# Editing a nanobody against an IDEAL domain-containing protein

The target is an IDEAL domain-containing protein from unclassified Planomicrobium, possibly a single domain of it: MKEEGAMRSWAEELELENQLYTSQLNHFERNRAELNLKKLILTEIMVSHRDDSTYNSETFKAHFRLDQIAAKLKHLQSEEQVKMEEELLQKLYYNTLVLDRIKTISR

The starting nanobody, numbered sequentially rather than by an antibody scheme: DVQLVESGGGLVQAGGSLRLSCAASGFTFSDYIMYWGRQAPGKGREWVSGITPDGRIKAYASSVKGRFTISRDNAKNTLYLQMNNLKPEDTALYYCVKVAYSSSGSSSSGSGFDYWGQGTQVTVSS

The two are predicted to dock like this:
């Protein structure tokens, strides 16, 4: 009774952790994809207008904060960020393994 | 139904290489984090490697890092494990794992885990 309730509570904690880990990994993936697309679009416009006498590339970059987009993307691709996401993958697997065992025992 | 079918195992001498495949069906493969696990005789399950849906983030157990490479082909619904410089301690049943995705709209359950298939045997002789 008390032991069964404690295992159910622990399983609920691990499931909540896995929901958080998965949400974080998906969020980082989406952010990188969005920033890459913004950077691609802005860069293509800059290339296509480089010979346009009415176009100023520095004003264009400042208006869209291209340097900030590039800096955020560099951070999201850094070794520290990659290592943190690798650790999330490992934690997710171990929680899943324990959850599988708890459900098998509780049945 | 979710199905995961592993293949590519076999007997190989130490220092050799094998490439494992995991054919996936019954779910949107490209939406899910995937893993390889293994189980040696008389031992518990061991995490080997994991990969994000877009394949960009790959993680490895310290015992295999630098020797094994996880990859996926989302167009073919297939997960891979390239195993190089195999050692006798790599002898195990290798299985691929789908982790349940708990966000709304997932076609899989929100149970927190899935484990499929019987695995593929890898045996490394000394």
């Amino acid at each position: 009774m008390k032991e069964e309730g404690a295992m159910r509570s622990w399983a609920e904690e691990l499931e909540l952790e896995n929901q958080l880990y998965t949400s974080q990994l998906n969020h980082f993936e989406r952010n990188r994809a969005e920033l890459n697309l913004k950077k691609l679009i802005l860069t293509e416009i800059m290339v296509s207008h480089r010979d346009d006498s009415t176009y100023n590339s520095e004003t264009f970059k400042a208006h869209f904060r291209l340097d900030q987009i590039a800096a955020k993307l560099k951070h999201l691709q850094s070794e520290e960020q990659v290592k943190m996401e690798e650790e999330l993958l490992q934690k997710l697997y171990y929680n899943t393994l324990v959850l599988d065992r708890i459900k098998t025992i509780s049945r | 139904d979710v199905q995961l079918v592993e293949s590519g195992g076999g007997l190989v001498q130490a220092g050799g290489s094998l490439r494992l495949s995991c054919a996936a069906s019954g779910f949107t493969f490209s939406d899910y984090i995937m893993y390889w696990g293994r189980q040696a005789p008389g031992k518990g399950r061991e995490w080997v490697s994991g990969i994000t849906p877009d394949g960009r983030i790959k993680a490895y157990a310290s015992s295999v890092k630098g020797r094994f490479t996880i990859s996926r082909d989302n167009a073919k619904n297939t997960l891979y494990l390239q195993m190089n410089n195999l050692k006798p301690e790599d002898t195990a049943l290798y299985y691929c794992v789908k982790v349940a995705y708990s966000s709304s709209g997932s076609s899989s359950s929100g149970s927190g885990f899935d484990y499929w298939g019987q695995g593929t045997q890898v045996t490394v002789s000394s």

Every structure and binding effect described here is a computed prediction, not a measurement.

## Design 1: Y35→L

With the starting nanobody as the reference, what does Y35→L in CDR1 do?

Prediction: This design is expected to be a stronger binder. The binder's Y35 packs against target L89 and Y93 and hydrogen-bonds to the L89 backbone, whereas leucine keeps only the Y93 contact. In exchange, the binder's framework gains contacts: W47 with L89, W116 with Y93, and a backbone hydrogen bond between E46 and Y93. The smaller side chain may let the framework settle against the target helix. This design becomes the reference.

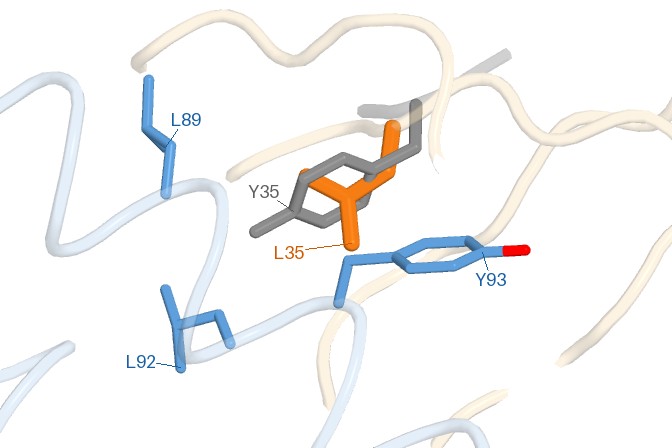
Y35→L near target L89, L92 and Y93, with the old side chain gray, the new one orange and target residues blue. Only one of the repeated predictions is pictured each time, with dashes for its possible hydrogen bonds; a bond that most other predictions lack is treated as absent in the text.

## Design 2: L35→I

What follows from L35→I at the same CDR1 position?

Prediction: A much weaker binder is expected. Leucine rests against target Y93, but with isoleucine the nanobody has no reliable docked position. The two are equally large and similarly hydrophobic, so shape probably matters: isoleucine branches closer to the backbone.

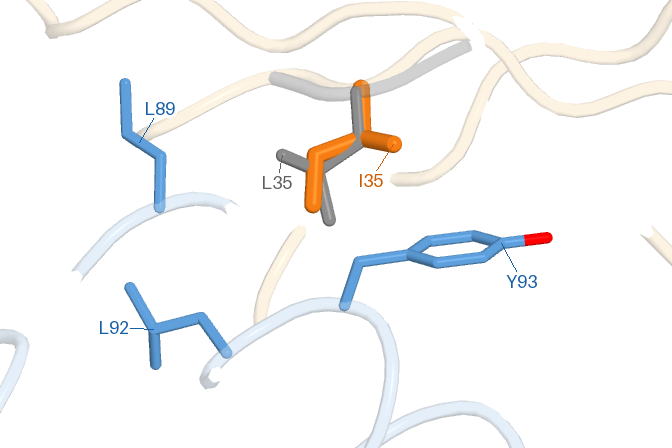
L35→I beside target L89, L92 and Y93.

## Design 3: R56→K

How does the nanobody respond to R56→K in CDR2?

Prediction: It is expected to bind about as well as the reference. The binder's R56 lies near target R32, another positive charge, while lysine makes no lasting contact. Any relief from repulsion may be offset by the loss of a backbone hydrogen bond between binder S102 and target N26. The reference stays.

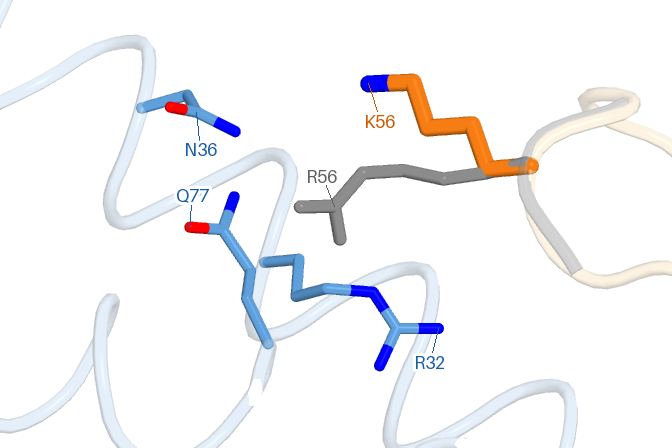
R56→K with target R32, N36 and Q77.

## Design 4: R56→V

What happens with R56→V in CDR2?

Prediction: The result is expected to be a weaker binder. Valine removes the like-charge pairing and packs against target R32, but the neighboring binder residue I57 loses touch with target E86. A branched hydrophobic residue may sit poorly in this loop, and removing the charge does not appear to be enough.

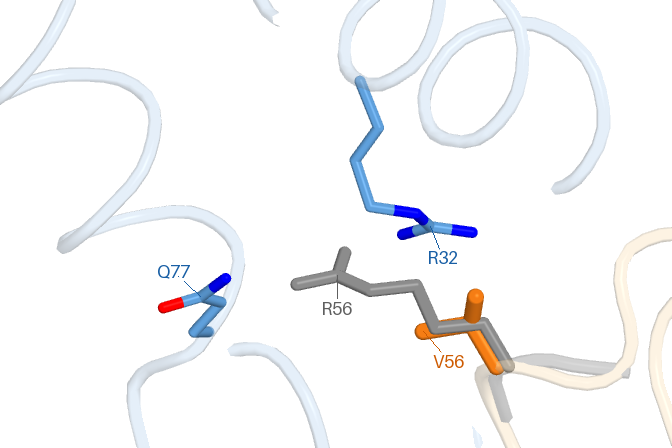
R56→V near target R32 and Q77.

## Design 5: L35→S and Y101→S

How do L35→S in CDR1 and Y101→S in CDR3 fare together?

Prediction: This pair is expected to make a far weaker binder. In the reference, L35 touches target Y93, and the binder's Y101 lies against target N18, Q19 and T22. With serines, no convincing complex emerges. Both edits remove packing surface, and either could be responsible.

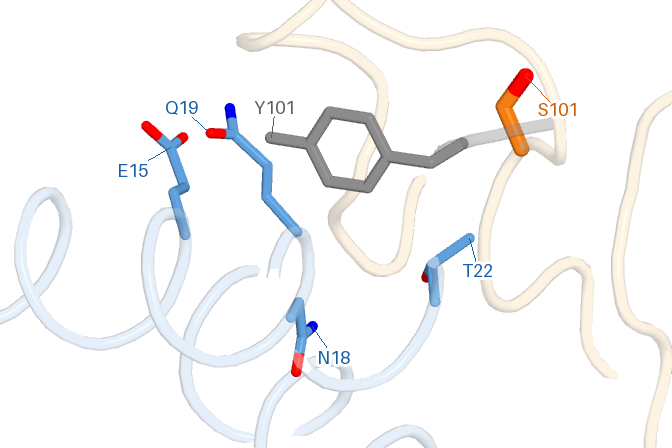
Y101→S with target E15, N18, Q19 and T22.

## Design 6: V97→L

What is the effect of V97→L at the base of CDR3?

Prediction: The nanobody is expected to be a much weaker binder. Its V97 only grazes target Y93 and T96, while leucine presses against both. However, binder W47 loses target L89 and binder W116 loses target T96. The extra bulk may prop the surfaces apart, costing more than the new contacts supply.

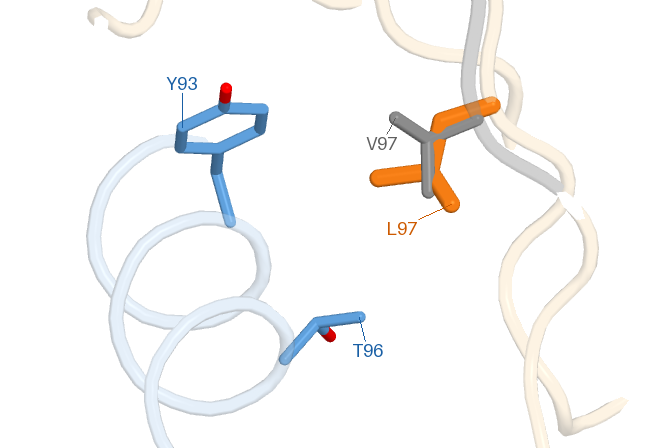
V97→L beside target Y93 and T96.

## Design 7: L35→P and D114→G

What comes of pairing L35→P in CDR1 with D114→G in CDR3?

Prediction: Expect a far weaker binder. The edits replace binder residues that touch target Y93 and T96, respectively, and the model cannot place the nanobody with confidence. Proline may distort the strand and glycine may loosen CDR3, but their effects cannot be separated.

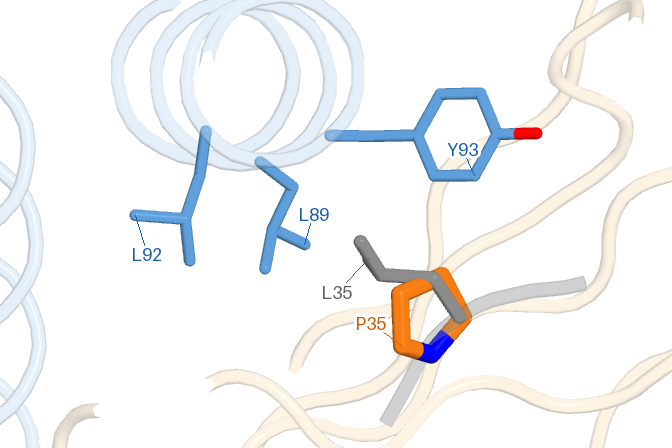
L35→P near target L89, L92 and Y93.

## Design 8: L35→I and V99→R

How does L35→I in CDR1 perform alongside V99→R in CDR3?

Prediction: This design is expected to be a much weaker binder. The docking is uncertain, as it is with L35→I alone. The binder's V99 lightly brushes target T22 and L92, where a long, charged arginine might fit badly, but the isoleucine is enough to account for the result.

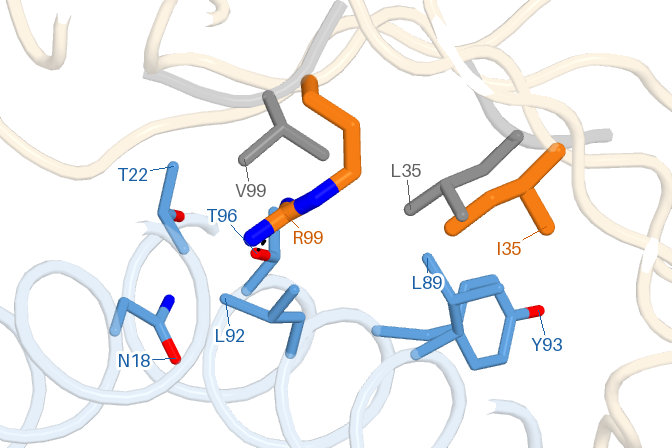
V99→R and L35→I among target N18, T22, L89, L92, Y93 and T96.

## Design 9: V99→S and S103→Q

What do V99→S and S103→Q do in CDR3?

Prediction: Together they are expected to yield a far weaker binder, with no dependable binding arrangement. Serine removes a small hydrophobic group near target T22 and L92. Glutamine lengthens the binder's S103, which shares a backbone hydrogen bond with target R30. Either might unsettle the loop.

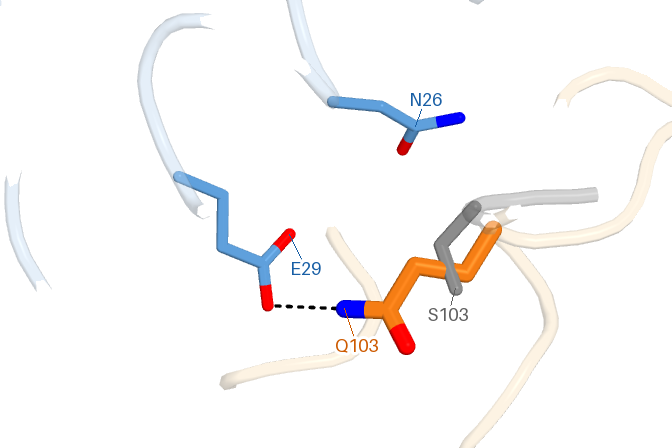
S103→Q near target N26 and E29.

## Design 10: L35→V and P53→K

Where do L35→V in CDR1 and P53→K in CDR2 leave the nanobody?

Prediction: It is expected to be a much weaker binder, and its placement becomes unclear. Valine is shorter than the leucine that reaches target Y93, and it shares isoleucine's early branch. Lysine could attract target E29, which P53 just skims, but it gives up proline's rigidity. Neither edit is tested alone.

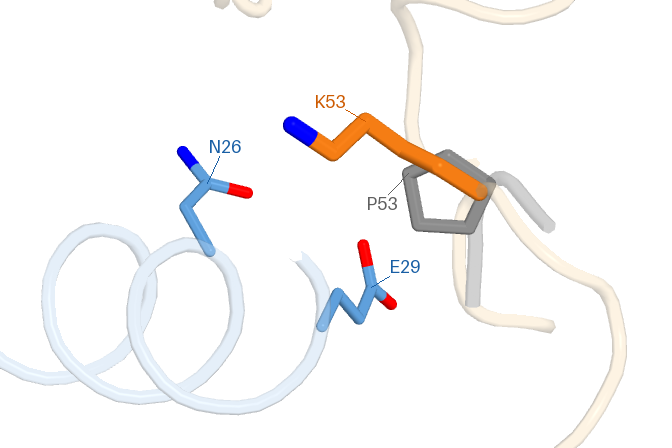
P53→K beside target N26 and E29.

## Design 11: T52→W

What results from T52→W in CDR2?

Prediction: A far weaker binder is expected. The binder's compact T52 packs against target L89, and with tryptophan no trustworthy complex forms. The likeliest explanation is that the large double ring has too little room between the loop and the target.

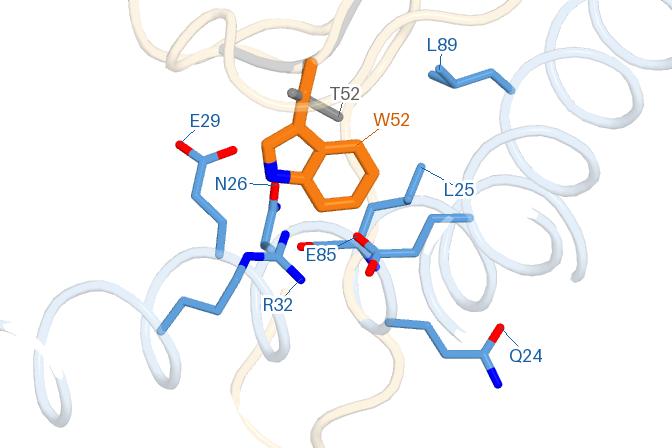
T52→W overlaid on the reference pose, with target L25, N26, E29, E85 and L89.

## Design 12: L35→Y and D54→T

How does the combination of L35→Y in CDR1 and D54→T in CDR2 compare?

Prediction: It is expected to be a much weaker binder than the reference. Tyrosine restores the hydrogen bond to the target L89 backbone and packs against L89, L92 and Y93. Threonine hydrogen-bonds to target E29 without aspartate's repelling charge. Yet the binder loses the W47 contact with L89, the E46 bond with Y93 and the I33 contact with L92. This partly reverses design 1, suggesting that tyrosine again hinders the framework, though threonine may also contribute.

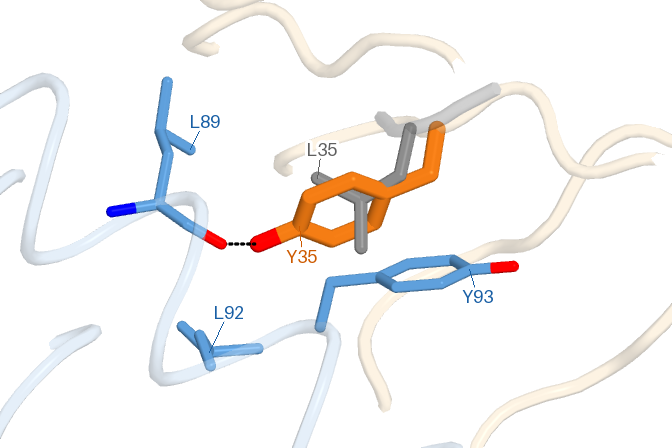
L35→Y with target L89, L92 and Y93.

## Design 13: V99→S and Y101→M

What is the outcome of V99→S with Y101→M in CDR3?

Prediction: These edits are expected to produce a far weaker binder, whose position on the target is unresolved. Flexible methionine replaces the ring lying against target N18, Q19 and T22, and serine replaces the valine near target L92. V99→S also appears in design 9, which makes it a suspect without isolating it.

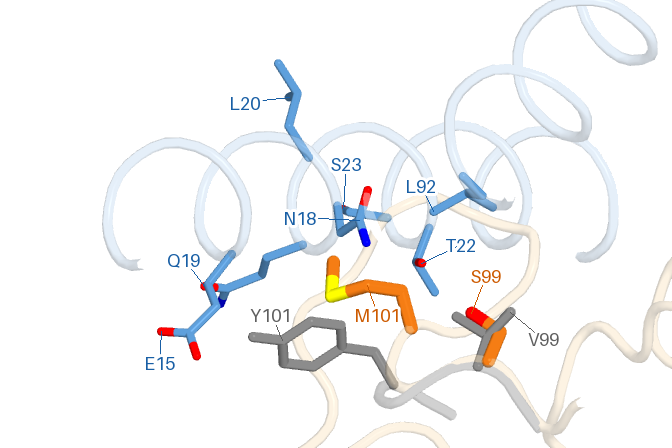
Y101→M and V99→S overlaid on the reference pose, near target N18, Q19, T22 and L92.

## Design 14: S102→Y and S103→H

How do S102→Y and S103→H affect CDR3?

Prediction: The design is expected to be a much weaker binder. The binder's S102 and S103 share backbone hydrogen bonds with target N26 and R30, respectively, and both bonds disappear. The new tyrosine packs against target N18 and Q19, histidine makes only glancing contact with S23 and N26, and binder Y101 loses N18. The rings seem to shift the loop along the helix.

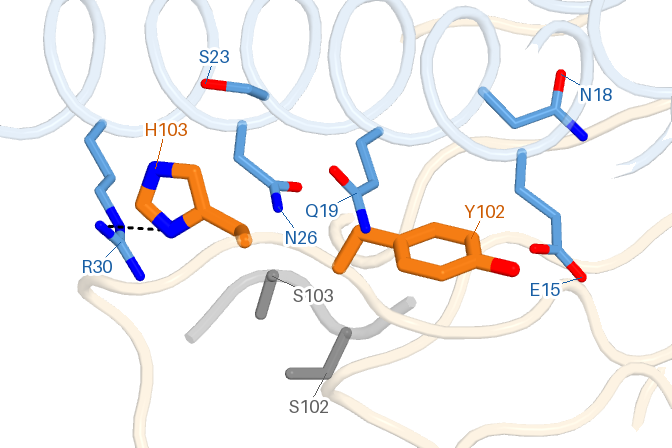
S102→Y and S103→H near target N18, Q19, S23, N26 and R30, with the old binder overlaid on the new pose.

## Design 15: D54→K and S103→D

What follows from D54→K in CDR2 with S103→D in CDR3?

Prediction: This pair is expected to give a stronger binder. Lysine keeps the packing and backbone hydrogen bond with target E29 while removing a negative charge beside it. D103 trades serine's backbone bond for a salt bridge with target R30 and packs against N26. Binder R56 also gains contact with E29. Both edits complement the target's charges, so either or both may help. This design becomes the reference.

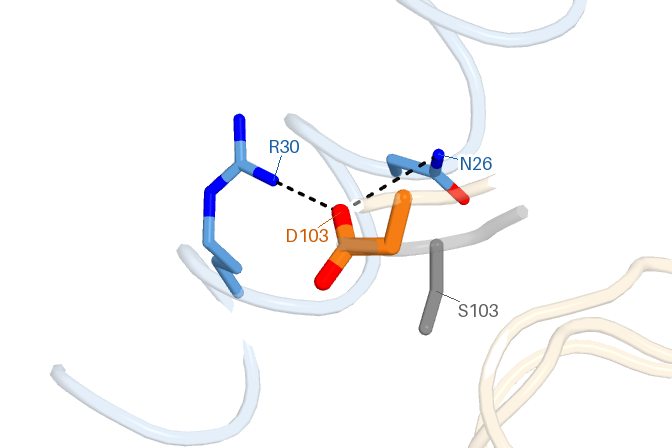
S103→D beside target N26 and R30.

## Design 16: I51→Y and Y101→E

How does the nanobody fare with I51→Y in CDR2 and Y101→E in CDR3?

Prediction: It is expected to be a far weaker binder, with no credible docked structure. The binder's I51 scarcely reaches target L89, and a tyrosine there may crowd the nanobody's own fold. Glutamate removes the ring resting on target N18, Q19 and T22 and puts negative charge near target E15. The cause could be either edit.

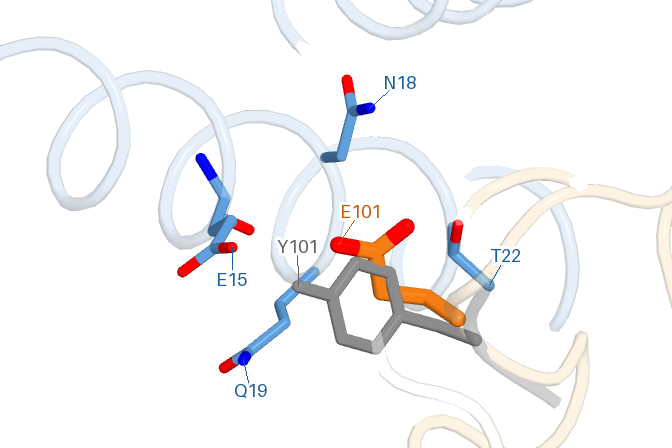
Y101→E overlaid on the reference pose, with target E15, N18, Q19 and T22.

## Design 17: R56→S and S104→Q

What comes of R56→S in CDR2 with S104→Q in CDR3?

Prediction: A stronger binder is expected. In the current reference, R56 packs against target E29 and A33 and shares a backbone hydrogen bond with E29. Serine gives up A33 but keeps the E29 contacts and adds another hydrogen bond to it. Binder Y101 loses target T22. Position 104 makes no persistent contact before or after, so serine offers the more visible explanation, although an indirect effect of glutamine remains possible. This design becomes the reference.

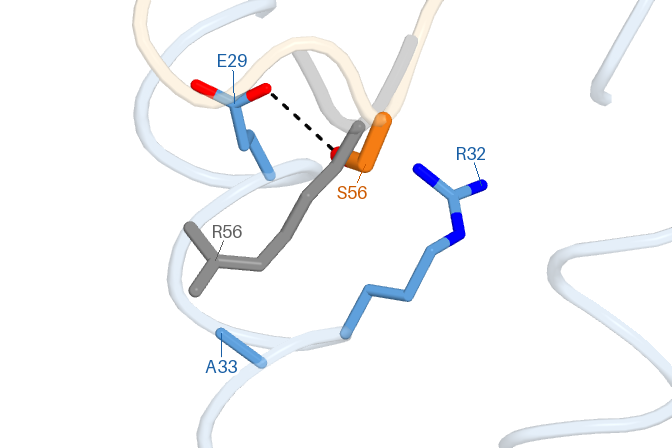
R56→S with target E29, R32 and A33.

## Design 18: Y101→F

What is the effect of Y101→F in CDR3?

Prediction: Binding is expected to be essentially unchanged. Both rings pack against target Q19, which suggests that the tyrosine hydroxyl contributes little. The reference keeps Y101.

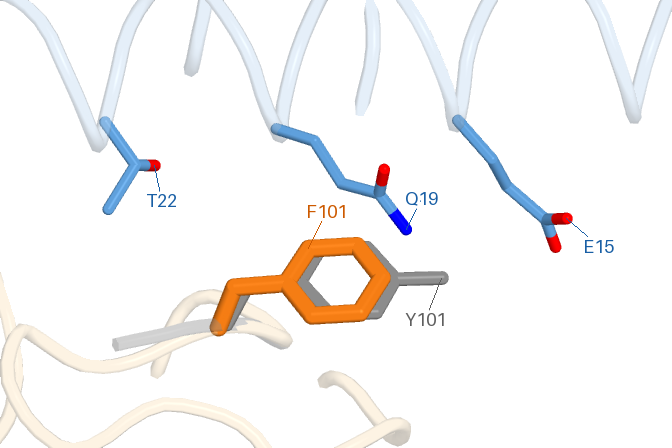
Y101→F near target E15, Q19 and T22.

## The final nanobody

Design 17 is the best overall, carrying Y35→L, D54→K, R56→S, S103→D and S104→Q. It is expected to be a much stronger binder than the starting nanobody, and its interface is modelled with confidence.

Its sequence: DVQLVESGGGLVQAGGSLRLSCAASGFTFSDYIMLWGRQAPGKGREWVSGITPKGSIKAYASSVKGRFTISRDNAKNTLYLQMNNLKPEDTALYYCVKVAYSDQGSSSSGSGFDYWGQGTQVTVSS

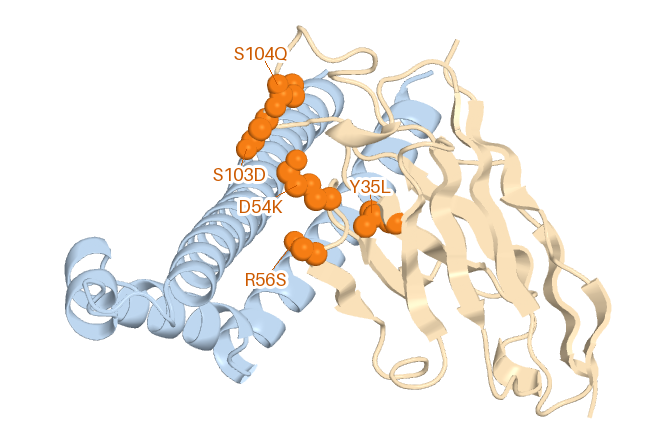
The final complex, with the target pale blue, the binder pale orange and side chains that differ from the start as orange spheres.

## What this target wants from a binder

The predictions favor close framework packing on the target helix bearing L89, Y93, T96 and L97. The binder's W47 and W116 supply broad aromatic surfaces, apparently fitting best with leucine at 35 and valine at 97. Around this patch, binder R45, K65 and D114 form salt bridges with target D100, E86 and K103, respectively.

Along the target's Q19 to R30 stretch, they favor hydrogen bonds and complementary charge. The binder's T52, K54, G55 and S56 gather around E29, and D103 pairs with R30, though the edits at 54, 56 and 103 help only as tested in pairs. Binder I33 and I57 add hydrophobic packing on target L25, while either tyrosine or phenylalanine at 101 serves against Q19.

The predictions disfavor isoleucine or tyrosine at binder position 35, tryptophan at 52, valine at 56, leucine at 97, and rings at both 102 and 103. Replacing V99 or removing the ring at 101 also looks risky, though only paired edits support that. Above all, they favor side chains that fit without displacing their neighbors' contacts.